Editing an antibody Fv against a KTSC domain-containing protein

The target is a KTSC domain-containing protein from Balneolaceae: MNTLTQQNCHYLTPNKTIETISVSNGVKAKTLFIYNYQGISFRVFASKQTLAAFWEGEAEEDQHFETEEELDAFLAHYEL

We start from this Fv, with its heavy chain (HC) and light chain (LC) each numbered sequentially: VH: DVQLQESGPSLVKPSQTLSLTCSVTGDVSKVKSLSWIRKFPGNRLEYMGYVNKNGKPHYNPSLKSRISITRDTSKNQYYLDLNSVTTEDTATYYCANKILSYWGQGTLVTVSA VL: DIVLTQSPATLSVTPGNSVSLSCRASQSVEKFLHWYQQKSHESPRLLIKAASKRSSGIPSRFSGSGSGTDFTLSINSVETEDFGMYFCQQPLRHFTTFGGGTKLEIK

A model of the two together, with the target as the first chain:
Amino acid sequence: MNTLTQQNCHYLTPNKTIETISVSNGVKAKTLFIYNYQGISFRVFASKQTLAAFWEGEAEEDQHFETEEELDAFLAHYEL
Amino acid sequence: DVQLQESGPSLVKPSQTLSLTCSVTGDVSKVKSLSWIRKFPGNRLEYMGYVNKNGKPHYNPSLKSRISITRDTSKNQYYLDLNSVTTEDTATYYCANKILSYWGQGTLVTVSA
Amino acid sequence: DIVLTQSPATLSVTPGNSVSLSCRASQSVEKFLHWYQQKSHESPRLLIKAASKRSSGIPSRFSGSGSGTDFTLSINSVETEDFGMYFCQQPLRHFTTFGGGTKLEIK
Repeated sequence: MNTLTQQNCHYLTPNKTIETISVSNGVKAKTLFIYNYQGISFRVFASKQTLAAFWEGEAEEDQHFETEEELDAFLAHYEL
Repeated sequence: DVQLQESGPSLVKPSQTLSLTCSVTGDVSKVKSLSWIRKFPGNRLEYMGYVNKNGKPHYNPSLKSRISITRDTSKNQYYLDLNSVTTEDTATYYCANKILSYWGQGTLVTVSA
Repeated sequence: DIVLTQSPATLSVTPGNSVSLSCRASQSVEKFLHWYQQKSHESPRLLIKAASKRSSGIPSRFSGSGSGTDFTLSINSVETEDFGMYFCQQPLRHFTTFGGGTKLEIK
């Protein structure tokens, strides 16, 4: 099980947030970016570069979940 | 330099399952997730869903009870199954990458008794 | 669901003239609005990404503008090869949706 360290919740627009999460197993850590649309769509990005490319219509998200429960399970078992 | 090609029957009877295959050739690395889209006779487009690189599907809520999108990574093939079809499912079916920049040529499927 | 309303449904134009096609979203989609062209018996072709960025190989007579809920595709000096259907698409909110389309036809 990974330890999740919160980060900022940053507004892109009134209805869009980017949450930055540090995921750690005590030895390695990874920063992930989570685009949350109103709690009903969660897109995960493994880098700022992929997030920027997604914004420009040039890349897909790394993961897409439709519930917070799915997102939480993914983060808890993220392979580091 | 990637090619997508739909294949499957052009005629399906009501209440049966519509089954299509999308084959990806060429630079297959350009397609990580694969989408299915259909165009109805009135030129209306509907995004049906996609399957991601890990095999997790995401479906249009209007179809969720009867759609299945799967993949076979060893064959670079992707599959669409639509259960319990009616004449309202008559459409041209396309496969495309997730960002919809590469499209197959489309295949017309007619649902008729 | 986010509804994309395209207008007009049909647009008749003499080649050489310029036109504008409208797409209106029921909720803000920010700049996440793509435009596609589909000619008879062809697959859709991506024209414009993210409201205003031309896809590779798209002629400069095509341009896009807008953000939020109101978007415009402009075609300067329409050529005979430009006739066909035009669709807008939003990939961002909840689930991807398309507009109902605008048919561009010769006057």

Every structure and every change in binding here is a computed prediction, not a measurement.

1. Relative to the parent sequence, for now our starting design, HC Ser33→Pro with LC Phe32→Tyr is predicted to weaken the interaction. The edits stiffen the backbone of CDR-H1 and add a hydroxyl in CDR-L1. Neither design settles reliably onto the target, so contacts cannot explain the result. We keep neither edit.

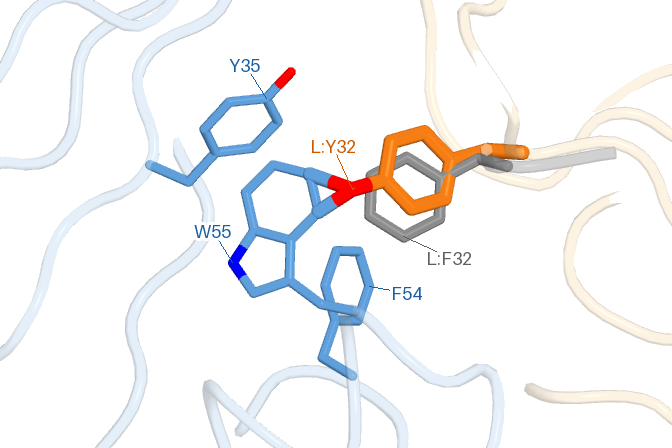
LC Phe32→Tyr, with the old side chain in gray, the new one in orange, and target Tyr35, Phe54 and Trp55 in blue. Only one of the repeated predictions is pictured each time, with dashes for its possible hydrogen bonds; the discussion ignores those that don't recur across predictions.

2. HC Ser33→Val on its own: probably a worse binder, the prediction says. A small polar side chain becomes branched and hydrophobic, but again we have no trustworthy placement from which to read a reason. Serine stays.

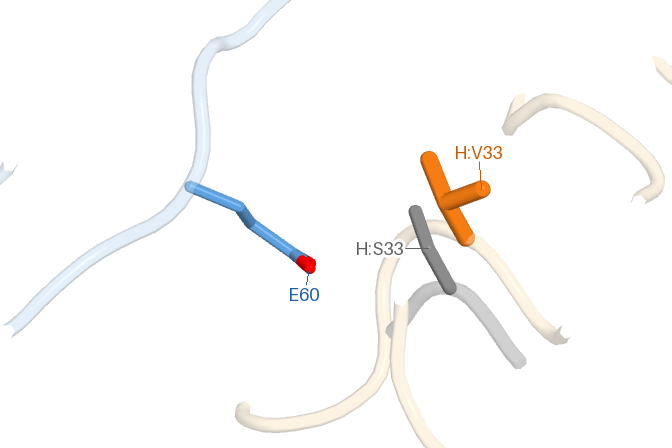
HC Ser33→Val, shown with target Glu60.

3. So, LC Pro91→Ser with LC His94→Tyr versus the parent sequence: the mutant is predicted to bind tighter. We now have a defined pose. In CDR-L3, Ser91 makes a backbone hydrogen bond to target Arg43, while Tyr94 rests against target Arg43 and His64 and hydrogen-bonds to Glu61. Removing proline may free the loop to fit, although we cannot separate the two edits. Both go forward.

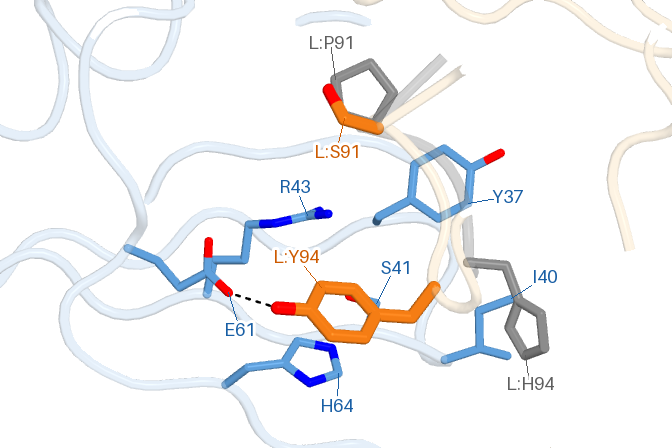
LC Pro91→Ser and His94→Tyr, with target Tyr37, Ile40, Ser41, Arg43, Glu61 and His64.

4. Against this new parent sequence, LC Glu30→Asp with LC Tyr94→Lys strengthens the modelled interaction. In CDR-L1, Asp30 keeps the glutamate's salt bridge to target Lys16, and adds packing against Lys16 and Tyr37 and a hydrogen bond to Tyr35. LC Lys94 trades the tyrosine's contacts for packing and a backbone hydrogen bond with target Glu66.

The Fv also shifts. LC Ser28, Phe32 and Lys49 gain contacts with target Tyr35, Tyr37 and Gly57 between them, while CDR-H2 loses contacts with target Gln63, His64 and Glu70. A better seated light chain may explain the gain, and we keep both edits.

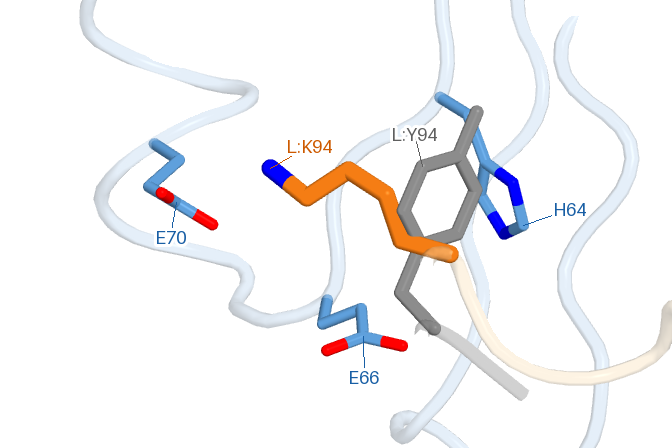
LC Tyr94→Lys, with the old binder laid onto the new pose, beside target His64, Glu66 and Glu70.

5. LC Ser91→Glu with LC Leu92→Ala: a far worse binder, by prediction. Glu91 retains the backbone bond to target Arg43 but brings a negative charge close to target Glu61. Leu92 lies against target Tyr37 and makes backbone bonds to Ser41 and Arg43, whereas alanine only grazes that patch. Repulsion and lost packing could both contribute. We drop the pair.

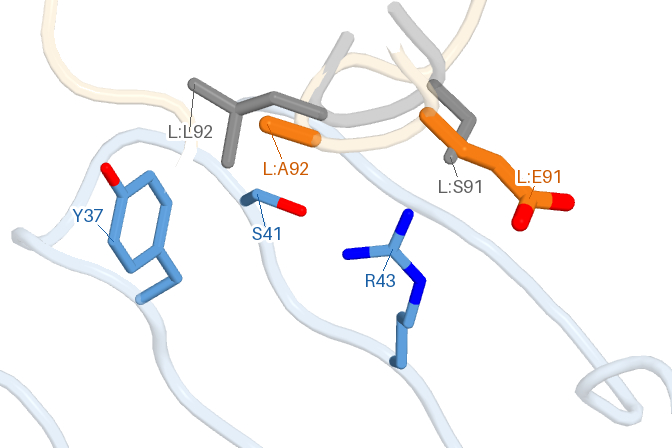
LC Ser91→Glu and Leu92→Ala, with target Tyr37, Ser41 and Arg43.

6. Now HC Ile99→Leu versus the parent sequence: the two are expected to bind about equally. This CDR-H3 residue still touches target Glu60 and now reaches Ala59, but HC Ser33 loses its backbone bond to Glu60. The changes may simply cancel, and isoleucine stays.

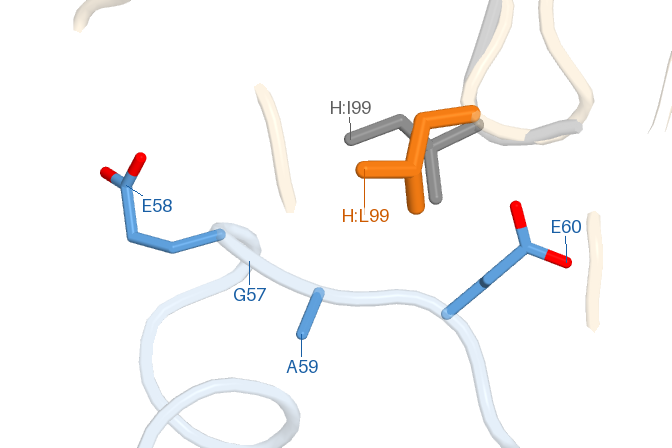
HC Ile99→Leu, with target Gly57, Glu58, Ala59 and Glu60.

7. Relative to the parent sequence, LC Phe32→Trp makes the predicted interaction far stronger. Phenylalanine sits against target Tyr35 and Phe54. Tryptophan keeps both, extends to Trp55 and hydrogen-bonds to Tyr35. Its larger ring, with an NH that phenylalanine lacks, seems well suited to this aromatic patch. Elsewhere, HC Ile99 meets target Glu58, LC Lys53 forms a salt bridge with that same glutamate, and LC Arg93 contacts target Ile40. We carry Trp32 forward.

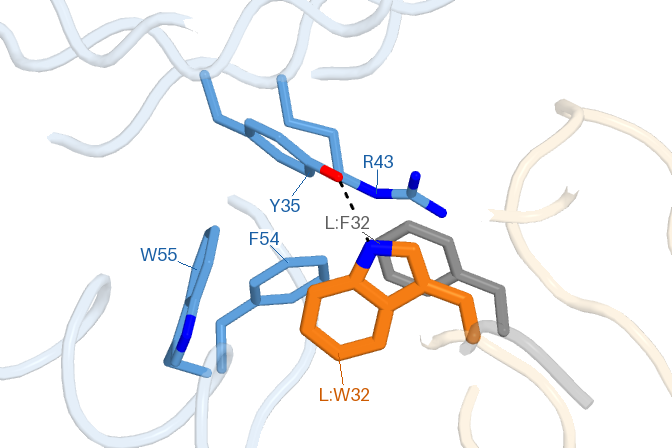
LC Phe32→Trp, with target Tyr35, Arg43, Phe54 and Trp55.

8. LC Asp30→Glu with LC Arg93→His: computed to be a much poorer binder. In the parent sequence, Asp30 pairs with target Lys16, and Arg93 pairs with target Glu66 while touching Ile40. The mutant has no dependable pose, so we cannot see what replaces these contacts. A shorter, mostly neutral histidine would struggle to keep arginine's salt bridge, but either edit could be responsible. Neither is kept.

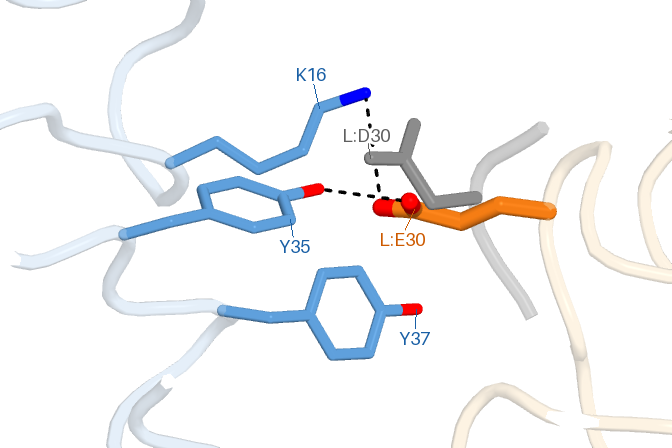
LC Asp30→Glu, with target Lys16, Tyr35 and Tyr37.

9. So, LC Asp30→Arg versus the parent sequence: the mutant is predicted to bind far more weakly. Arginine still touches target Tyr37, but the salt bridge to Lys16 and the hydrogen bond to Tyr35 disappear. LC Leu92 also loses its packing with target Ser41 and its backbone bond to His64. A positive charge probably suits the neighbourhood of a lysine poorly, and we keep aspartate.

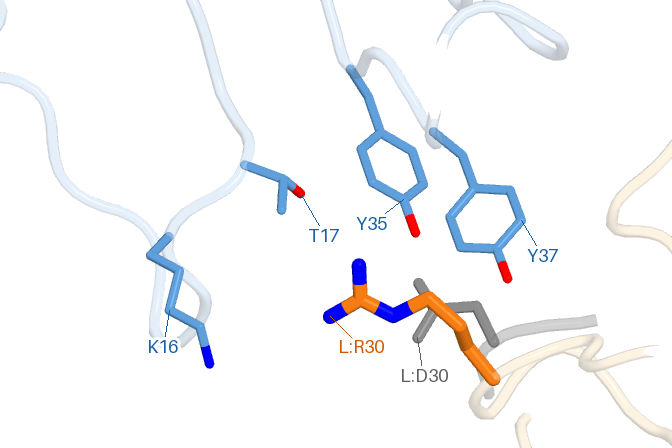
LC Asp30→Arg, with target Lys16, Thr17, Tyr35 and Tyr37.

10. Compared with the parent sequence, HC Ser33→Asn weakens the modelled interaction. Serine holds target Glu60 through both side-chain and backbone hydrogen bonds. Asparagine keeps a side-chain bond and adds packing, but the backbone bond now comes from HC Lys98, and HC Ile99 loses touch with target Glu58. With valine also unfavorable, this site seems to prefer something small. Serine remains.

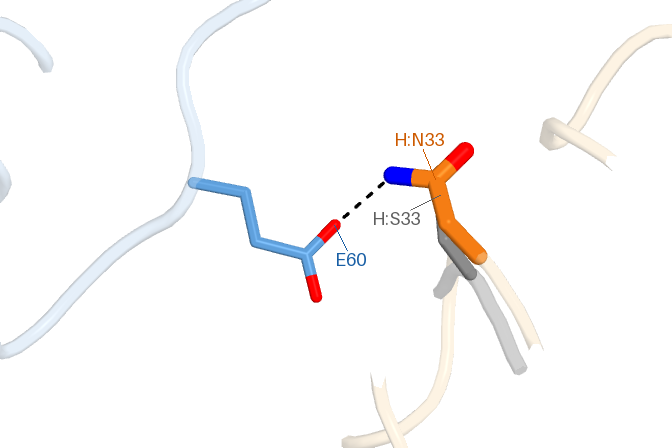
HC Ser33→Asn, shown with target Glu60.

11. LC Trp32→Val with LC Arg93→Leu: expected to be a far worse binder. Valine reaches only target Trp55, giving up Tyr35 and Phe54. Leucine exchanges the Ile40 contact and Glu66 salt bridge for packing against target Tyr37 and a backbone bond to Arg43. The Fv moves, gaining HC contacts with target Glu61, His64 and Glu70, while LC Asp30 parts from target Lys16 and LC Ser28 loses its bond to Tyr37. The gains apparently cannot make up for the loosened CDR-L1. We discard both edits.

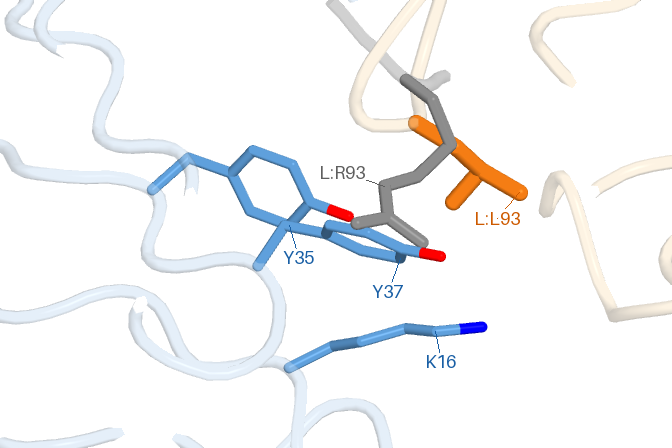
LC Arg93→Leu, with the old binder laid onto the new pose, and target Lys16, Tyr35 and Tyr37.

12. Next, LC Lys94→Arg versus the parent sequence: predicted binding is about the same. Arginine preserves the packing against target His64 and Glu66 and the backbone bond to Glu66. It adds a hydrogen bond to the His64 backbone and salt bridges to Glu66 and Glu70. The contacts do not explain why this brings no gain, though the cost of shedding water can offset surface salt bridges. Lysine stays.

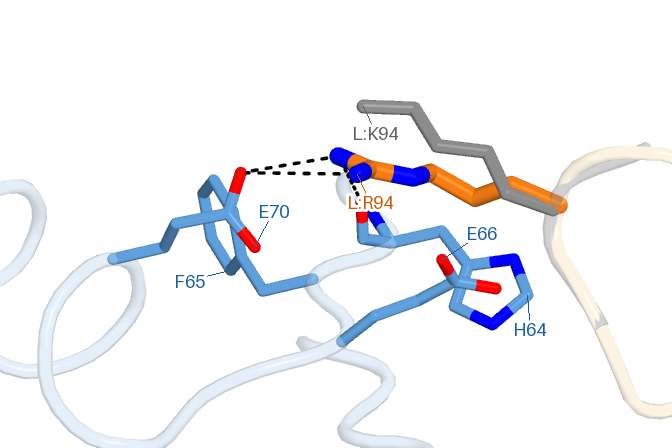
LC Lys94→Arg, with target His64, Phe65, Glu66 and Glu70.

13. Relative to the parent sequence, LC Leu92→Tyr with LC Arg93→Thr makes the computed interaction much weaker. Tyrosine adds contact with target Ile40 and hydrogen bonds to Gln38 and the Tyr37 backbone, but lacks leucine's backbone bond to His64. Threonine merely brushes target His64 and Glu66, without arginine's salt bridge or Ile40 packing. Either position could account for the drop, and we keep neither edit.

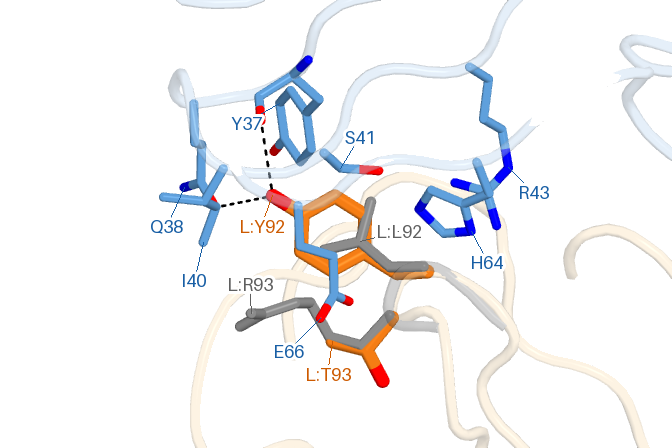
LC Leu92→Tyr and Arg93→Thr, with target Tyr37, Gln38, Ile40, Ser41, Arg43, His64 and Glu66.

14. LC Asp30→Thr: probably a worse binder, going by the prediction. Threonine keeps only the contact with target Tyr37, losing Lys16 and Tyr35. LC Ser28 no longer bonds to Tyr37, and LC Leu92 again loses its packing with target Ser41 and its bond to His64. The penalty is milder than with arginine, which suggests that removing the negative charge costs less than reversing it. Aspartate remains.

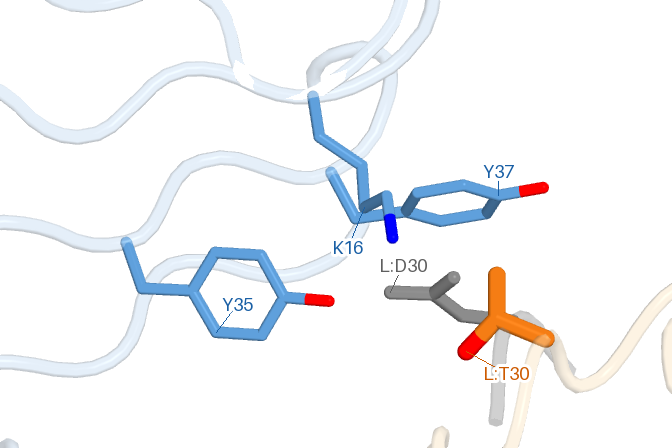
LC Asp30→Thr, with target Lys16, Tyr35 and Tyr37.

15. So, LC Leu92→Phe versus the parent sequence: the mutant is modelled as binding far more weakly. The ring keeps the packing against target Tyr37 and Ser41 and reaches Ile40, which LC Arg93 no longer touches. The backbone bonds to target Ser41 and His64 go, leaving the one to Arg43. This single edit suggests that aromatic bulk here disturbs how the CDR-L3 backbone lies. We keep leucine.

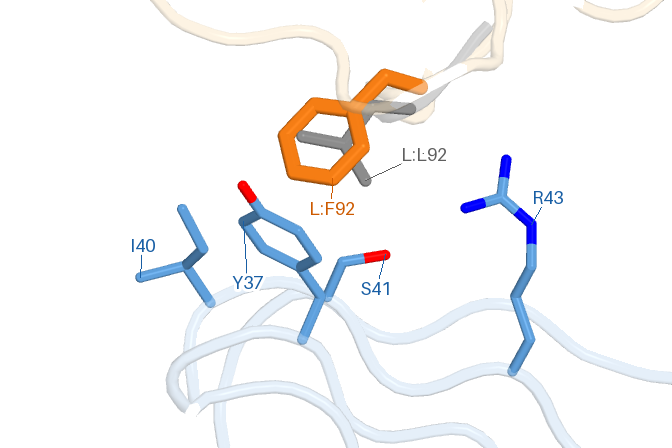
LC Leu92→Phe, with target Tyr37, Ile40, Ser41 and Arg43.

16. Against the parent sequence, LC Gln27→Leu with LC Asp30→Thr weakens the predicted interaction. Gln27, in CDR-L1, only skims target Ile40, and leucine finds no lasting contact. Thr30 again gives up target Lys16 and Tyr35, with the same losses at LC Leu92. Since threonine alone is also unfavorable, it is the likelier cause. Neither edit goes forward.

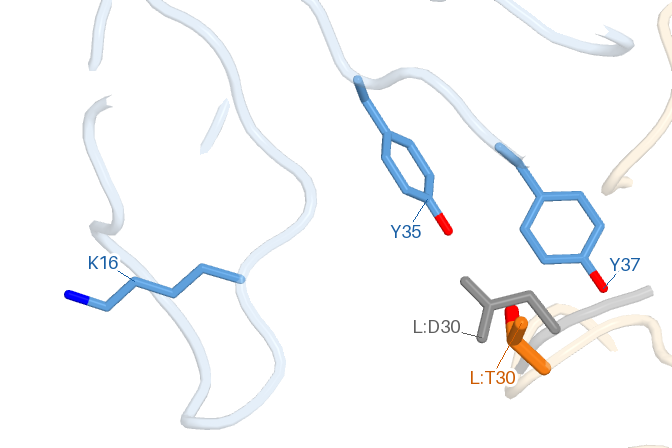
LC Asp30→Thr, shown beside target Lys16, Tyr35 and Tyr37.

17. HC Ile99→Leu with LC Trp32→Gln: predicted to be a far worse binder. Leucine keeps target Glu58 and Glu60 and adds Ala59. Glutamine touches only target Phe54, losing Tyr35 and Trp55. LC Lys31 also lets go of Trp55, and LC Lys53 loses its salt bridge to target Glu58. The leucine edit is roughly neutral in an earlier background, so the missing tryptophan is the probable cause. The parent sequence stands.

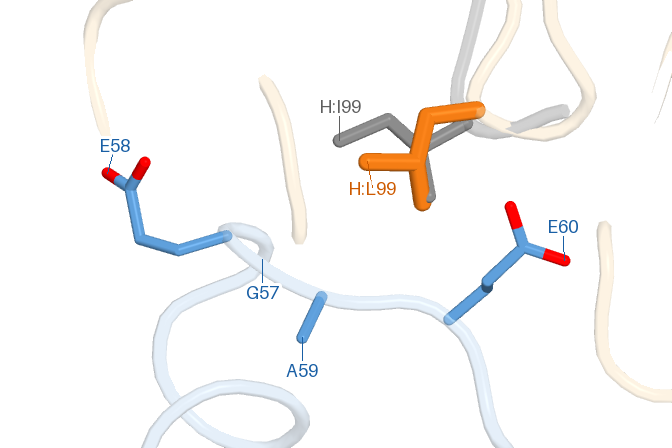
HC Ile99→Leu, shown beside target Gly57, Glu58, Ala59 and Glu60.

The best design overall is mutant 7, which differs from the start by LC Glu30→Asp, Phe32→Trp, Pro91→Ser and His94→Lys. It has a confidently modelled interface and is predicted to bind far better than the starting Fv.

Here is its sequence: VH: DVQLQESGPSLVKPSQTLSLTCSVTGDVSKVKSLSWIRKFPGNRLEYMGYVNKNGKPHYNPSLKSRISITRDTSKNQYYLDLNSVTTEDTATYYCANKILSYWGQGTLVTVSA VL: DIVLTQSPATLSVTPGNSVSLSCRASQSVDKWLHWYQQKSHESPRLLIKAASKRSSGIPSRFSGSGSGTDFTLSINSVETEDFGMYFCQQSLRKFTTFGGGTKLEIK

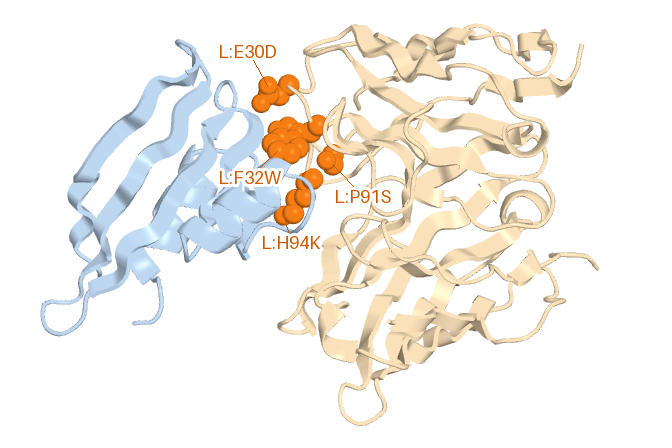
The whole final complex, with the target in pale blue, the binder in pale orange, and side chains that differ from the start as orange spheres.

What does this target want? In CDR-L1, the predictions favor a short acid at LC 30, paired with target Lys16, and tryptophan at LC 32, spanning target Tyr35, Phe54 and Trp55. In CDR-L3, they favor Ser91 and Leu92, which between them make backbone bonds to target Ser41, Arg43 and His64. Arg93 and either lysine or arginine at 94 then face target Glu66. The case for Ser91 and Arg93 rests on paired edits only.

Around that core, the favored design holds target Glu60 with a small serine at HC 33 and an aliphatic side chain at HC 99. Lysines at LC 49 and 53 meet target Glu58, the latter also Glu56, and those at HC 53 and 98 meet target Asp62 and Glu61.

The predictions argue against a neutral or positive residue at LC 30, a smaller one at LC 32, an aromatic at LC 92, more bulk at HC 33, and probably an acid at LC 91. Extra contacts alone do not assure a predicted gain, especially when they cost backbone hydrogen bonds.